A tyrosine in a loop of the target, a bacterial peptidyl-prolyl cis-trans isomerase, sits beside a cluster of aromatic and other hydrophobic side chains. Our starting design, an 80-residue helical minibinder, reaches it with a loop of its own.

Target: MIKKNSVVSLSYCLKNSNGVELDKADKDRPFAYLHGVGQMIPGLEKELQGLAVGDKKEVTVPPAEGYGEFNPQLKIEVDRANFPKDADIQPGMQFEGQGDGGTRTVFTVKAVVGDKIQVDGNHPLAGETLHFSIEITGVRDATEEELSHGHAHGEGGAHHH

Starting design: SSELRRFRLINLLMDSIVRLKESGEARSPEEYVDRLIEVAIRFGRENGVDIDSEEFREFALDIAYYRLYVHSGIAAPYQR

Modelled complex:
């Protein structure tokens, strides 16, 4: 049964409300995480508590419990002079800046228009309701090493270099 | 410049996460981060950065976890 400090392996398929696949982990290459320490979005982690190997669950996560509501204040326009002088700035590129309250935020370049760069600091899935189809493929207790480091070692993660 | 190197590294790690997701080579947040740290170390060596410094290691770790959060549909933000 999944509880705090379980190492959980699962497969999933994530879709938005329009049925568009956004992310997945197949059963032959499952995703692993350390449960109860905030590695997974809260709207999903809470729904996995108490599940066992072989359990399947459909989970719907609203934006507030996922990647947040869309924040239009994080869509801003900046002067090209704010970027490194010789950088080739193109849509899709990312950089660090300060978001609301001075928090460290990753911005994505959306457009380059003359000397202005239009950027977006929202998570790509901000504002999305997330529809997960999940199957639990493994559950074990975390090792003392995993607990001391605060993260799971996946099935292949025992190979440390 | 150091600002240009930082910008290039950030975007290299973004591309690396996409590749890791497509290949299925990483199966946990830690495995993604370990792979991204390897990429960052290689980049640092090629660009004359002291890859053994605490400053570089902390920067690479922060960038790797934050990139995983940004490009994931399941991971929560790395604790800051």
């Amino acid at each position: 049964m999944i509880k705090k400090n379980s190492v959980v392996s699962l497969s999933y398929c994530l879709k938005n409300s329009n049925g568009v696949e956004l992310d997945k982990a197949d059963k032959d290459r499952p995703f692993a995480y350390l449960h109860g320490v905030g590695q997974m979005i809260p709207g999903l982690e809470k729904e996995l508590q108490g599940l066992a190997v072989g359990d399947k669950k459909e989970v719907t996560v609203p934006p507030a419990e996922g990647y947040g509501e869309f924040n239009p204040q994080l869509k801003i326009e900046v002067d090209r002079a704010n970027f490194p002088k010789d950088a080739d700035i193109q849509p899709g590129m990312q950089f660090e800046g300060q978001g609301d309250g001075g928090t460290r935020t990753v911005f994505t370049v959306k457009a380059v228009v003359g000397d202005k760069i239009q950027v977006d600091g929202n998570h790509p899935l901000a504002g999305e309701t997330l529809h997960f189809s999940i199957e639990i493929t493994g559950v074990r207790d975390a090792t003392e090493e995993e607990l001391s480091h605060g993260h799971a070692h996946g099935e292949g993660g025992a190979h440390h270099h | 410049s150091s600002e240009l190197r930082r910008f290039r590294l950030i975007n290299l790690l973004m591309d690396s996460i996409v590749r890791l997701k497509e290949s299925g080579e990483a199966r946990s947040p830690e495995e993604y981060v370990d792979r991204l740290i390897e990429v960052a170390i290689r980049f640092g060596r090629e660009n004359g950065v002291d890859i053994d410094s605490e400053e570089f290691r902390e920067f690479a770790l922060d960038i790797a976890y934050y990139r995983l959060y940004v490009h994931s549909g399941i991971a929560a933000p790395y604790q800051r």

Every structure and binding effect here is computed, and none has been measured.

That tyrosine is target Y67, and binder I74 nestles nearby among target Y12, F31, M40, L44 and F132. The binder's first helix runs along target residues 84 to 96, while its third lies against target R104 to V106. Each mutant is built on the best design so far, the incumbent, and compared with it.

What does E3Q+G24D+D62K do?

Prediction: The mutant is expected to reduce affinity, and it cannot be placed reliably on the target. Binder D62, in helix 3, had a salt bridge with target R104, so a lysine there may be repelled. E3 had touched target P84 and G24 had grazed target R29, and those substitutions could also contribute.

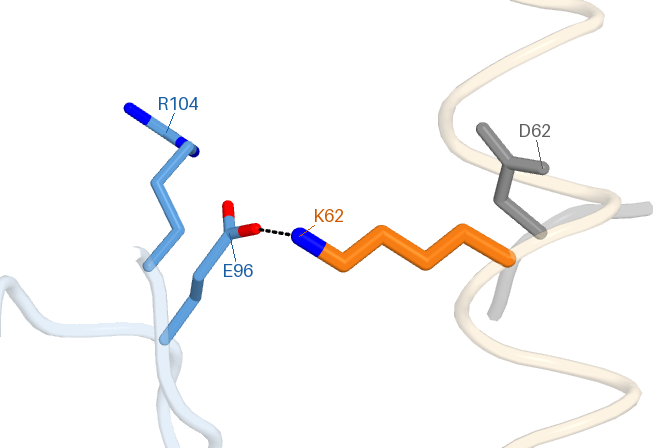
D62K near target E96 and R104, with the old side chain gray, the new one orange and target residues blue. Throughout, dashed lines are the polar contacts of just the one model drawn; the text goes by what most predictions agree on, which may be fewer bonds.

How does E31Y+V70Q+A76L fare?

Prediction: It is predicted to bind worse. In helix 3, binder Q70 trades valine's hydrophobic contact with target V106 and P124 for a hydrogen bond to target Q94, perhaps a poor exchange. L76 keeps its backbone bond to target Q39 while its side chain shifts toward target I41. Y31 finds no lasting partner.

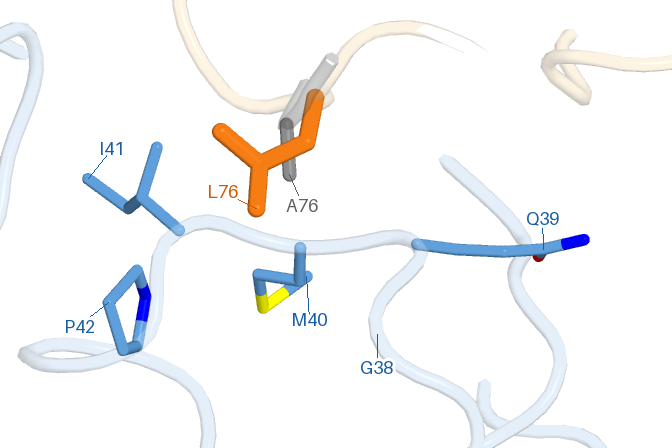
A76L beside target Q39, M40 and I41.

What comes of E3M+K21A+E30M?

Prediction: Expected affinity falls sharply, and no dependable binding mode emerges. Alanine cannot keep binder K21's salt bridge with target D23, and methionine is a poor replacement for E30's hydrogen bonds to target H151 and H153. All three substitutions remove a charge, so the blame is hard to divide.

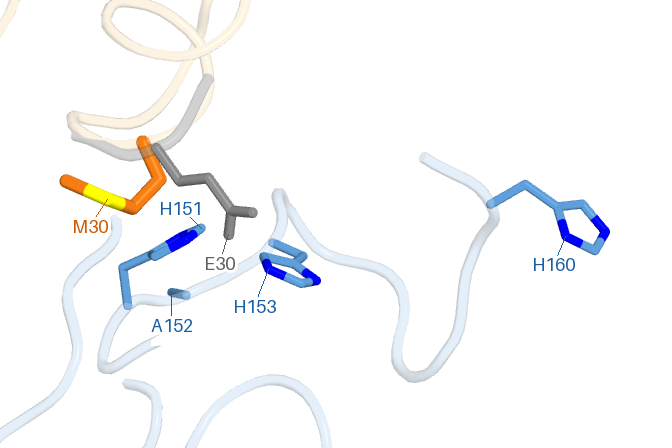
E30M with target H151, A152 and H153.

And N11L+K21H+S28H?

Prediction: This mutant is expected to reduce affinity. Binder L11 still touches target M93 but lacks the amide that bonded to the backbone of target Q94. H21 loses the salt bridge to target D23, and H28 meets target R29 instead of A32. The binder shifts, pulling the start of helix 1 off target P84, D86 and A87, and new contacts elsewhere apparently fail to compensate.

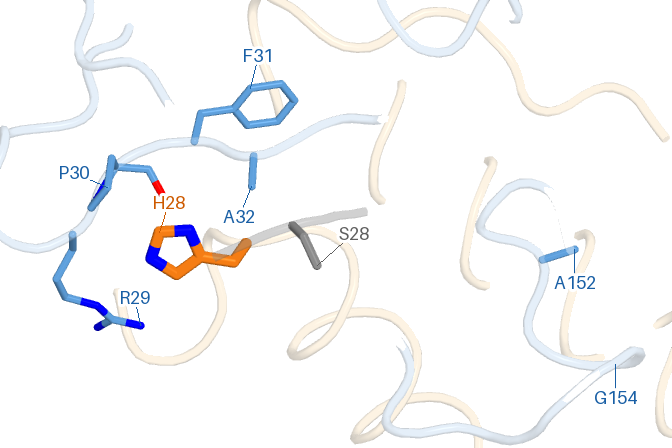
S28H among target R29, F31 and A32.

What happens with I10N+S23W+S28E?

Prediction: It is predicted to bind far worse, with no trustworthy placement. Binder I10 had rested on target E96, S23's backbone had bonded to target R29, and S28 had fitted against target A32. Replacing two small serines with larger side chains might crowd the interface, though that is conjecture without a reliable structure.

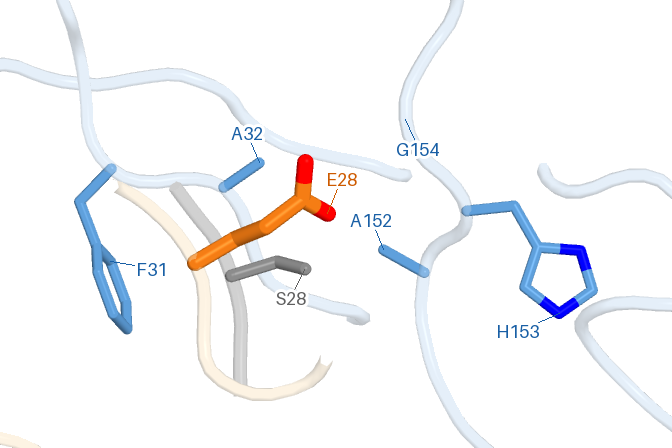
S28E near target F31 and A32.

Where does I10L+E30L+I74P lead?

Prediction: Modelled binding is worse. Binder P74 still occupies the hydrophobic pocket, but proline has no backbone NH, and this position's hydrogen bond to target Y67 disappears as the binder shifts. L30 gives up its hydrogen bonds to the target histidines, and L10 moves from target E96 to Q94 and F95.

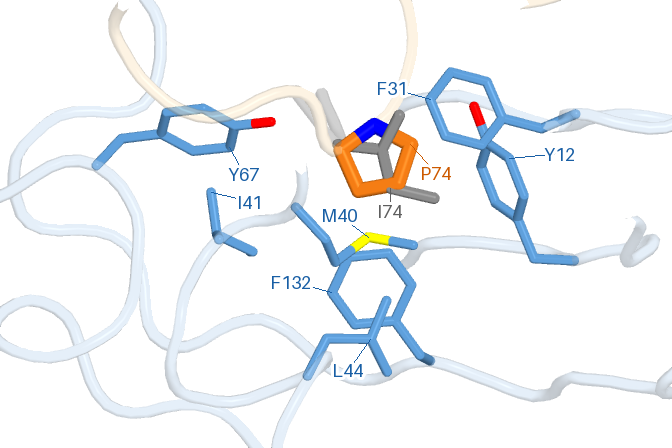
I74P amid target Y12, F31, M40, Y67 and F132.

What about S28E+S72A+A76G?

Prediction: The substitutions are expected to reduce affinity and leave the placement uncertain. Binder S72 and A76 had used their backbones to bond with target Y67 and Q39. The replacements could do likewise in principle, but glycine may loosen the loop and removes the methyl group beside target M40. S28E again puts a charge where serine met target A32.

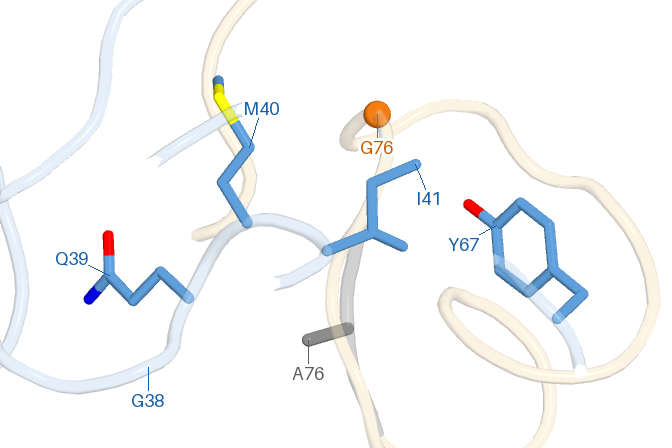
A76G, laid onto the earlier design's pose, near target Q39 and M40.

How does R27E+E30A+V70A compare?

Prediction: It is predicted to bind worse. Binder E27 touches target R29, but the backbone pairing with target A32 is gone. A30 only skims the target's histidine-rich tail. The smaller A70 makes a backbone bond to target H123 but leaves target V106 and P124, and neighboring binder Y69 loses its hold on target Y67 and H123.

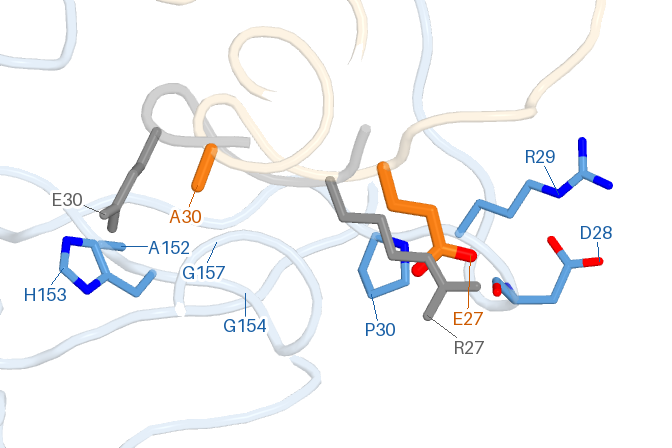
R27E and E30A with target R29, A152 and H153.

What is the effect of D15E+V70Y+P77K?

Prediction: This mutant is expected to enhance affinity and becomes the incumbent. Binder Y70 keeps valine's partners, target V106 and P124, and its ring plausibly covers them more fully. K77 brushes target R104, E15 stays clear of the target, and binder E30 gains a bond to the backbone of target A152. No substitution can be credited alone.

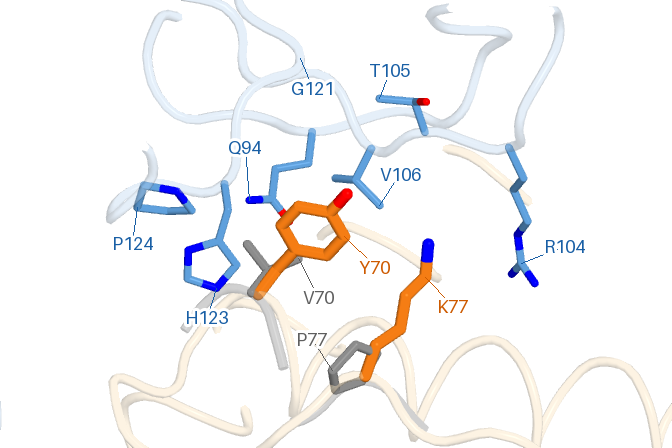
V70Y and P77K near target R104, V106 and P124.

What follows from E30Q+E31D+A75P?

Prediction: Expected affinity drops. Binder P75 reaches into the pocket of target Y12, F31, M40 and F132, but loses alanine's backbone bond to target Y67. The loop's bonds from S72 to target Y67 and from G73 to target D23 also go, suggesting a disturbed fit. Q30 bonds to target H151 instead of Q39 and A152, and D31 remains peripheral.

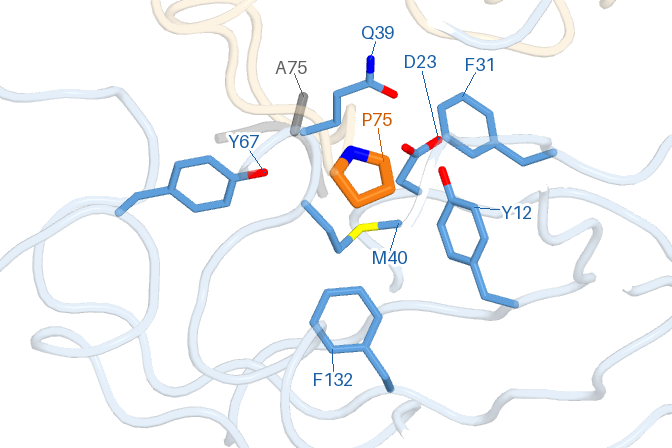
A75P beside target Y12, F31, M40 and Y67.

How about E3L+E30L+I51V?

Prediction: It is predicted to bind worse. Binder L3 sits more snugly on target P84, and position 51 stays away from the interface. L30 lies along target H151 to H153 but cannot make glutamate's hydrogen bonds to target Q39 and A152, which seems the likeliest cost.

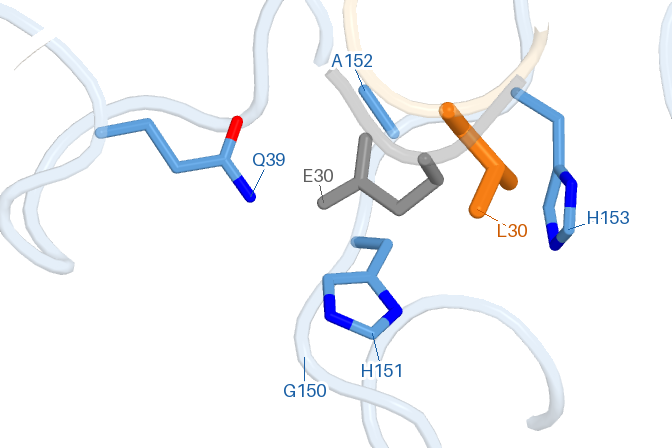
E30L near target Q39, H151 and A152.

What does R6Y+G24D+A76M bring?

Prediction: It is expected to reduce affinity greatly. Binder Y6 replaces a salt bridge to target E96 with a hydrogen bond, and I10 loses touch with that same glutamate. Yet D24 gains a salt bridge to target R29, and M76 keeps the backbone bond to target Q39. The contacts do not fully explain so large a drop.

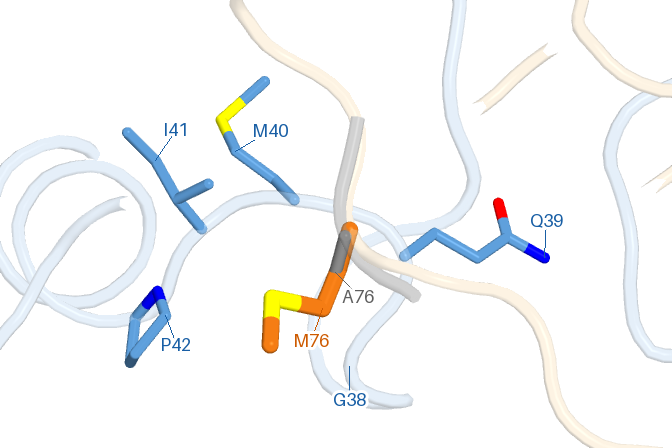
A76M alongside target Q39 and M40.

What happens with R5W+I10T+R57E?

Prediction: This mutant is predicted to bind better and takes over as incumbent. Binder T10, smaller and more polar than isoleucine, stays against target Q94 and lets go of target E96. Positions 5 and 57 have no stable target contact before or after, so the contacts leave the gain unexplained.

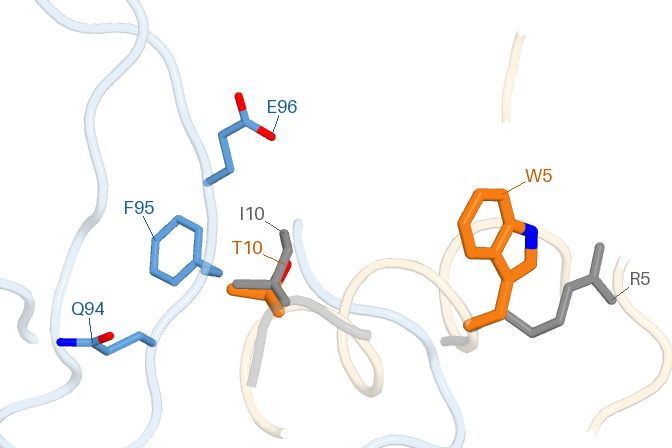
I10T and R5W, with target Q94, F95 and E96.

How does M14L+E54Q+I74F fare?

Prediction: Modelled binding is far worse. Binder F74 retains target F31, M40 and the bond to Y67, but loses target Y12, L44, F132 and the backbone pairing with I41. The rigid ring probably cannot settle where isoleucine did. L14 also slips off target Q94, while position 54 is outside the interface.

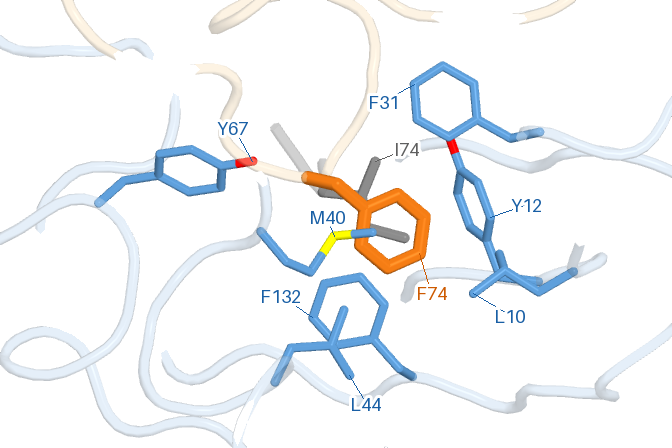
I74F with target Y12, F31, M40, L44 and F132.

And R67S+A75P+K77P?

Prediction: Expected affinity is about the same, so the incumbent stays. Binder S67 drops arginine's hydrogen bond to target Q94, and P77 swaps a bond to target R104 for contact with target G38 to I41. As the binder shifts, P75 enters the pocket and takes over I74's backbone pairing with target I41, but loses its own bond to target Y67. Gains and losses may cancel.

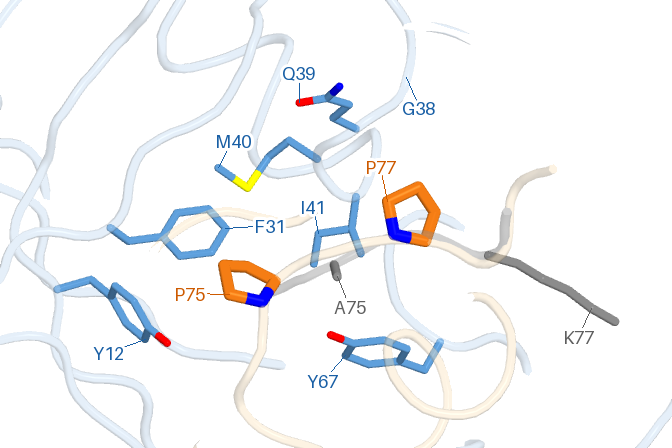
A75P and K77P near target F31, Q39, M40 and I41.

What comes of K21H+R27K+R67H?

Prediction: Binding is predicted to be essentially unchanged, and the mutant is not kept. Binder H21 hydrogen-bonds to target D23 in place of the salt bridge. K27 preserves the backbone pairing with target A32, still near the like-charged target R29, and H67 keeps the bond to target Q94. Each replacement does roughly its predecessor's job.

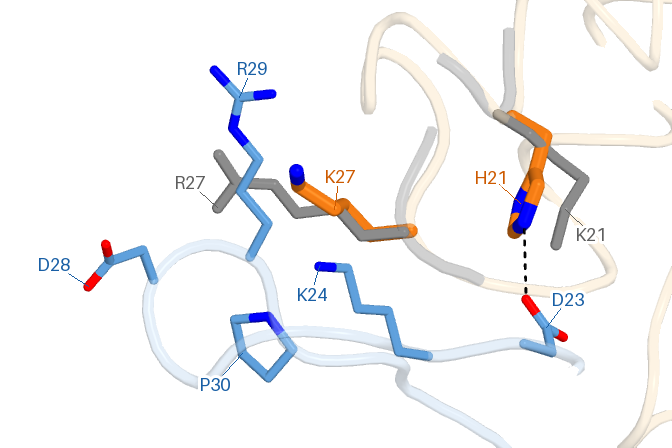
R27K and K21H near target D23 and R29.

What does E3A+R67A+K77P do?

Prediction: It is expected to enhance affinity and becomes the incumbent. Binder A3 still touches target P84. A67 gives up the bond to target Q94, and the restored P77 leaves target R104 to graze G38. Meanwhile binder T10 and M14 reach target V106, and S72's backbone bonds to target H123. Removing the long arginine may let helix 1 settle closer, since the same V106 contacts appeared with R67S, though K77P accompanied both.

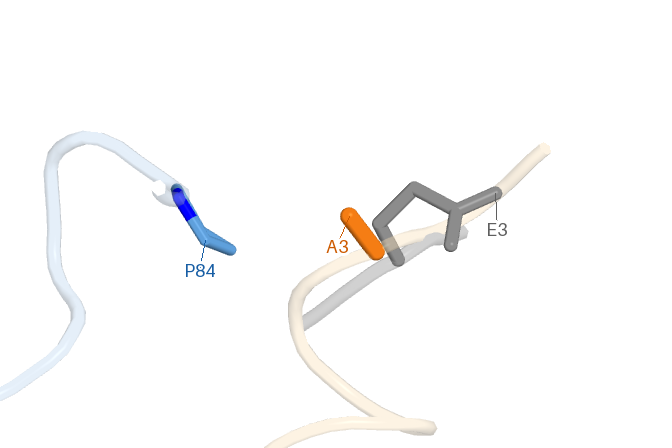
E3A next to target P84.

That mutant is the best overall and is predicted to bind far better than the start. Its interface is modelled with confidence, and it carries E3A+R5W+I10T+D15E+R57E+R67A+V70Y.

Final design: SSALWRFRLTNLLMESIVRLKESGEARSPEEYVDRLIEVAIRFGRENGVDIDSEEFEEFALDIAYYALYYHSGIAAPYQR

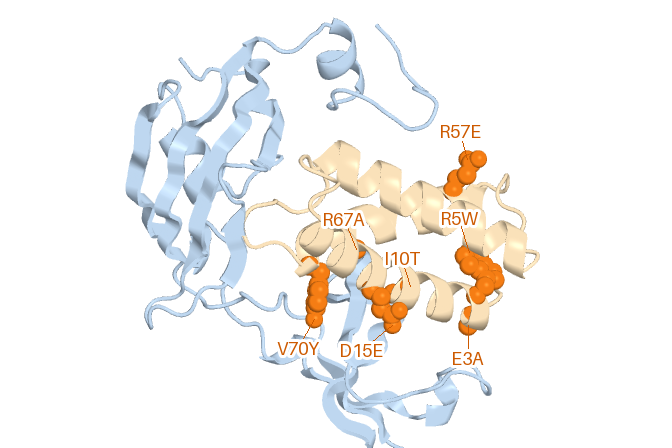
The final complex, with the target pale blue, the binder pale orange and side chains that differ from the start as orange spheres.

So what does this target want? The predictions favor isoleucine at binder position 74 for the hydrophobic pocket, in a loop whose backbone bonds to target D23, Q39, I41 and Y67. Mutants with phenylalanine or proline there lost ground, as did those replacing the small A76.

Along helix 1, they favor keeping hydrophobic L4 and F7 against the target patch from P84 to F95, with N11's amide bonded to target Q94 and M14 alongside. In helix 3, the best design sets Y66, Y69 and Y70 against target V106, H123 and P124, and leaves position 67 small. Mutants with glutamine or alanine at 70 did worse.

Around these, the predictions favor positive binder R6 and K21 facing target E96 and D23, negative D62 facing target R104, a hydrogen-bonding E30 and a small S28. They argue against stripping those polar partners or enlarging position 28. Because substitutions always came in threes, each of these preferences is an inference.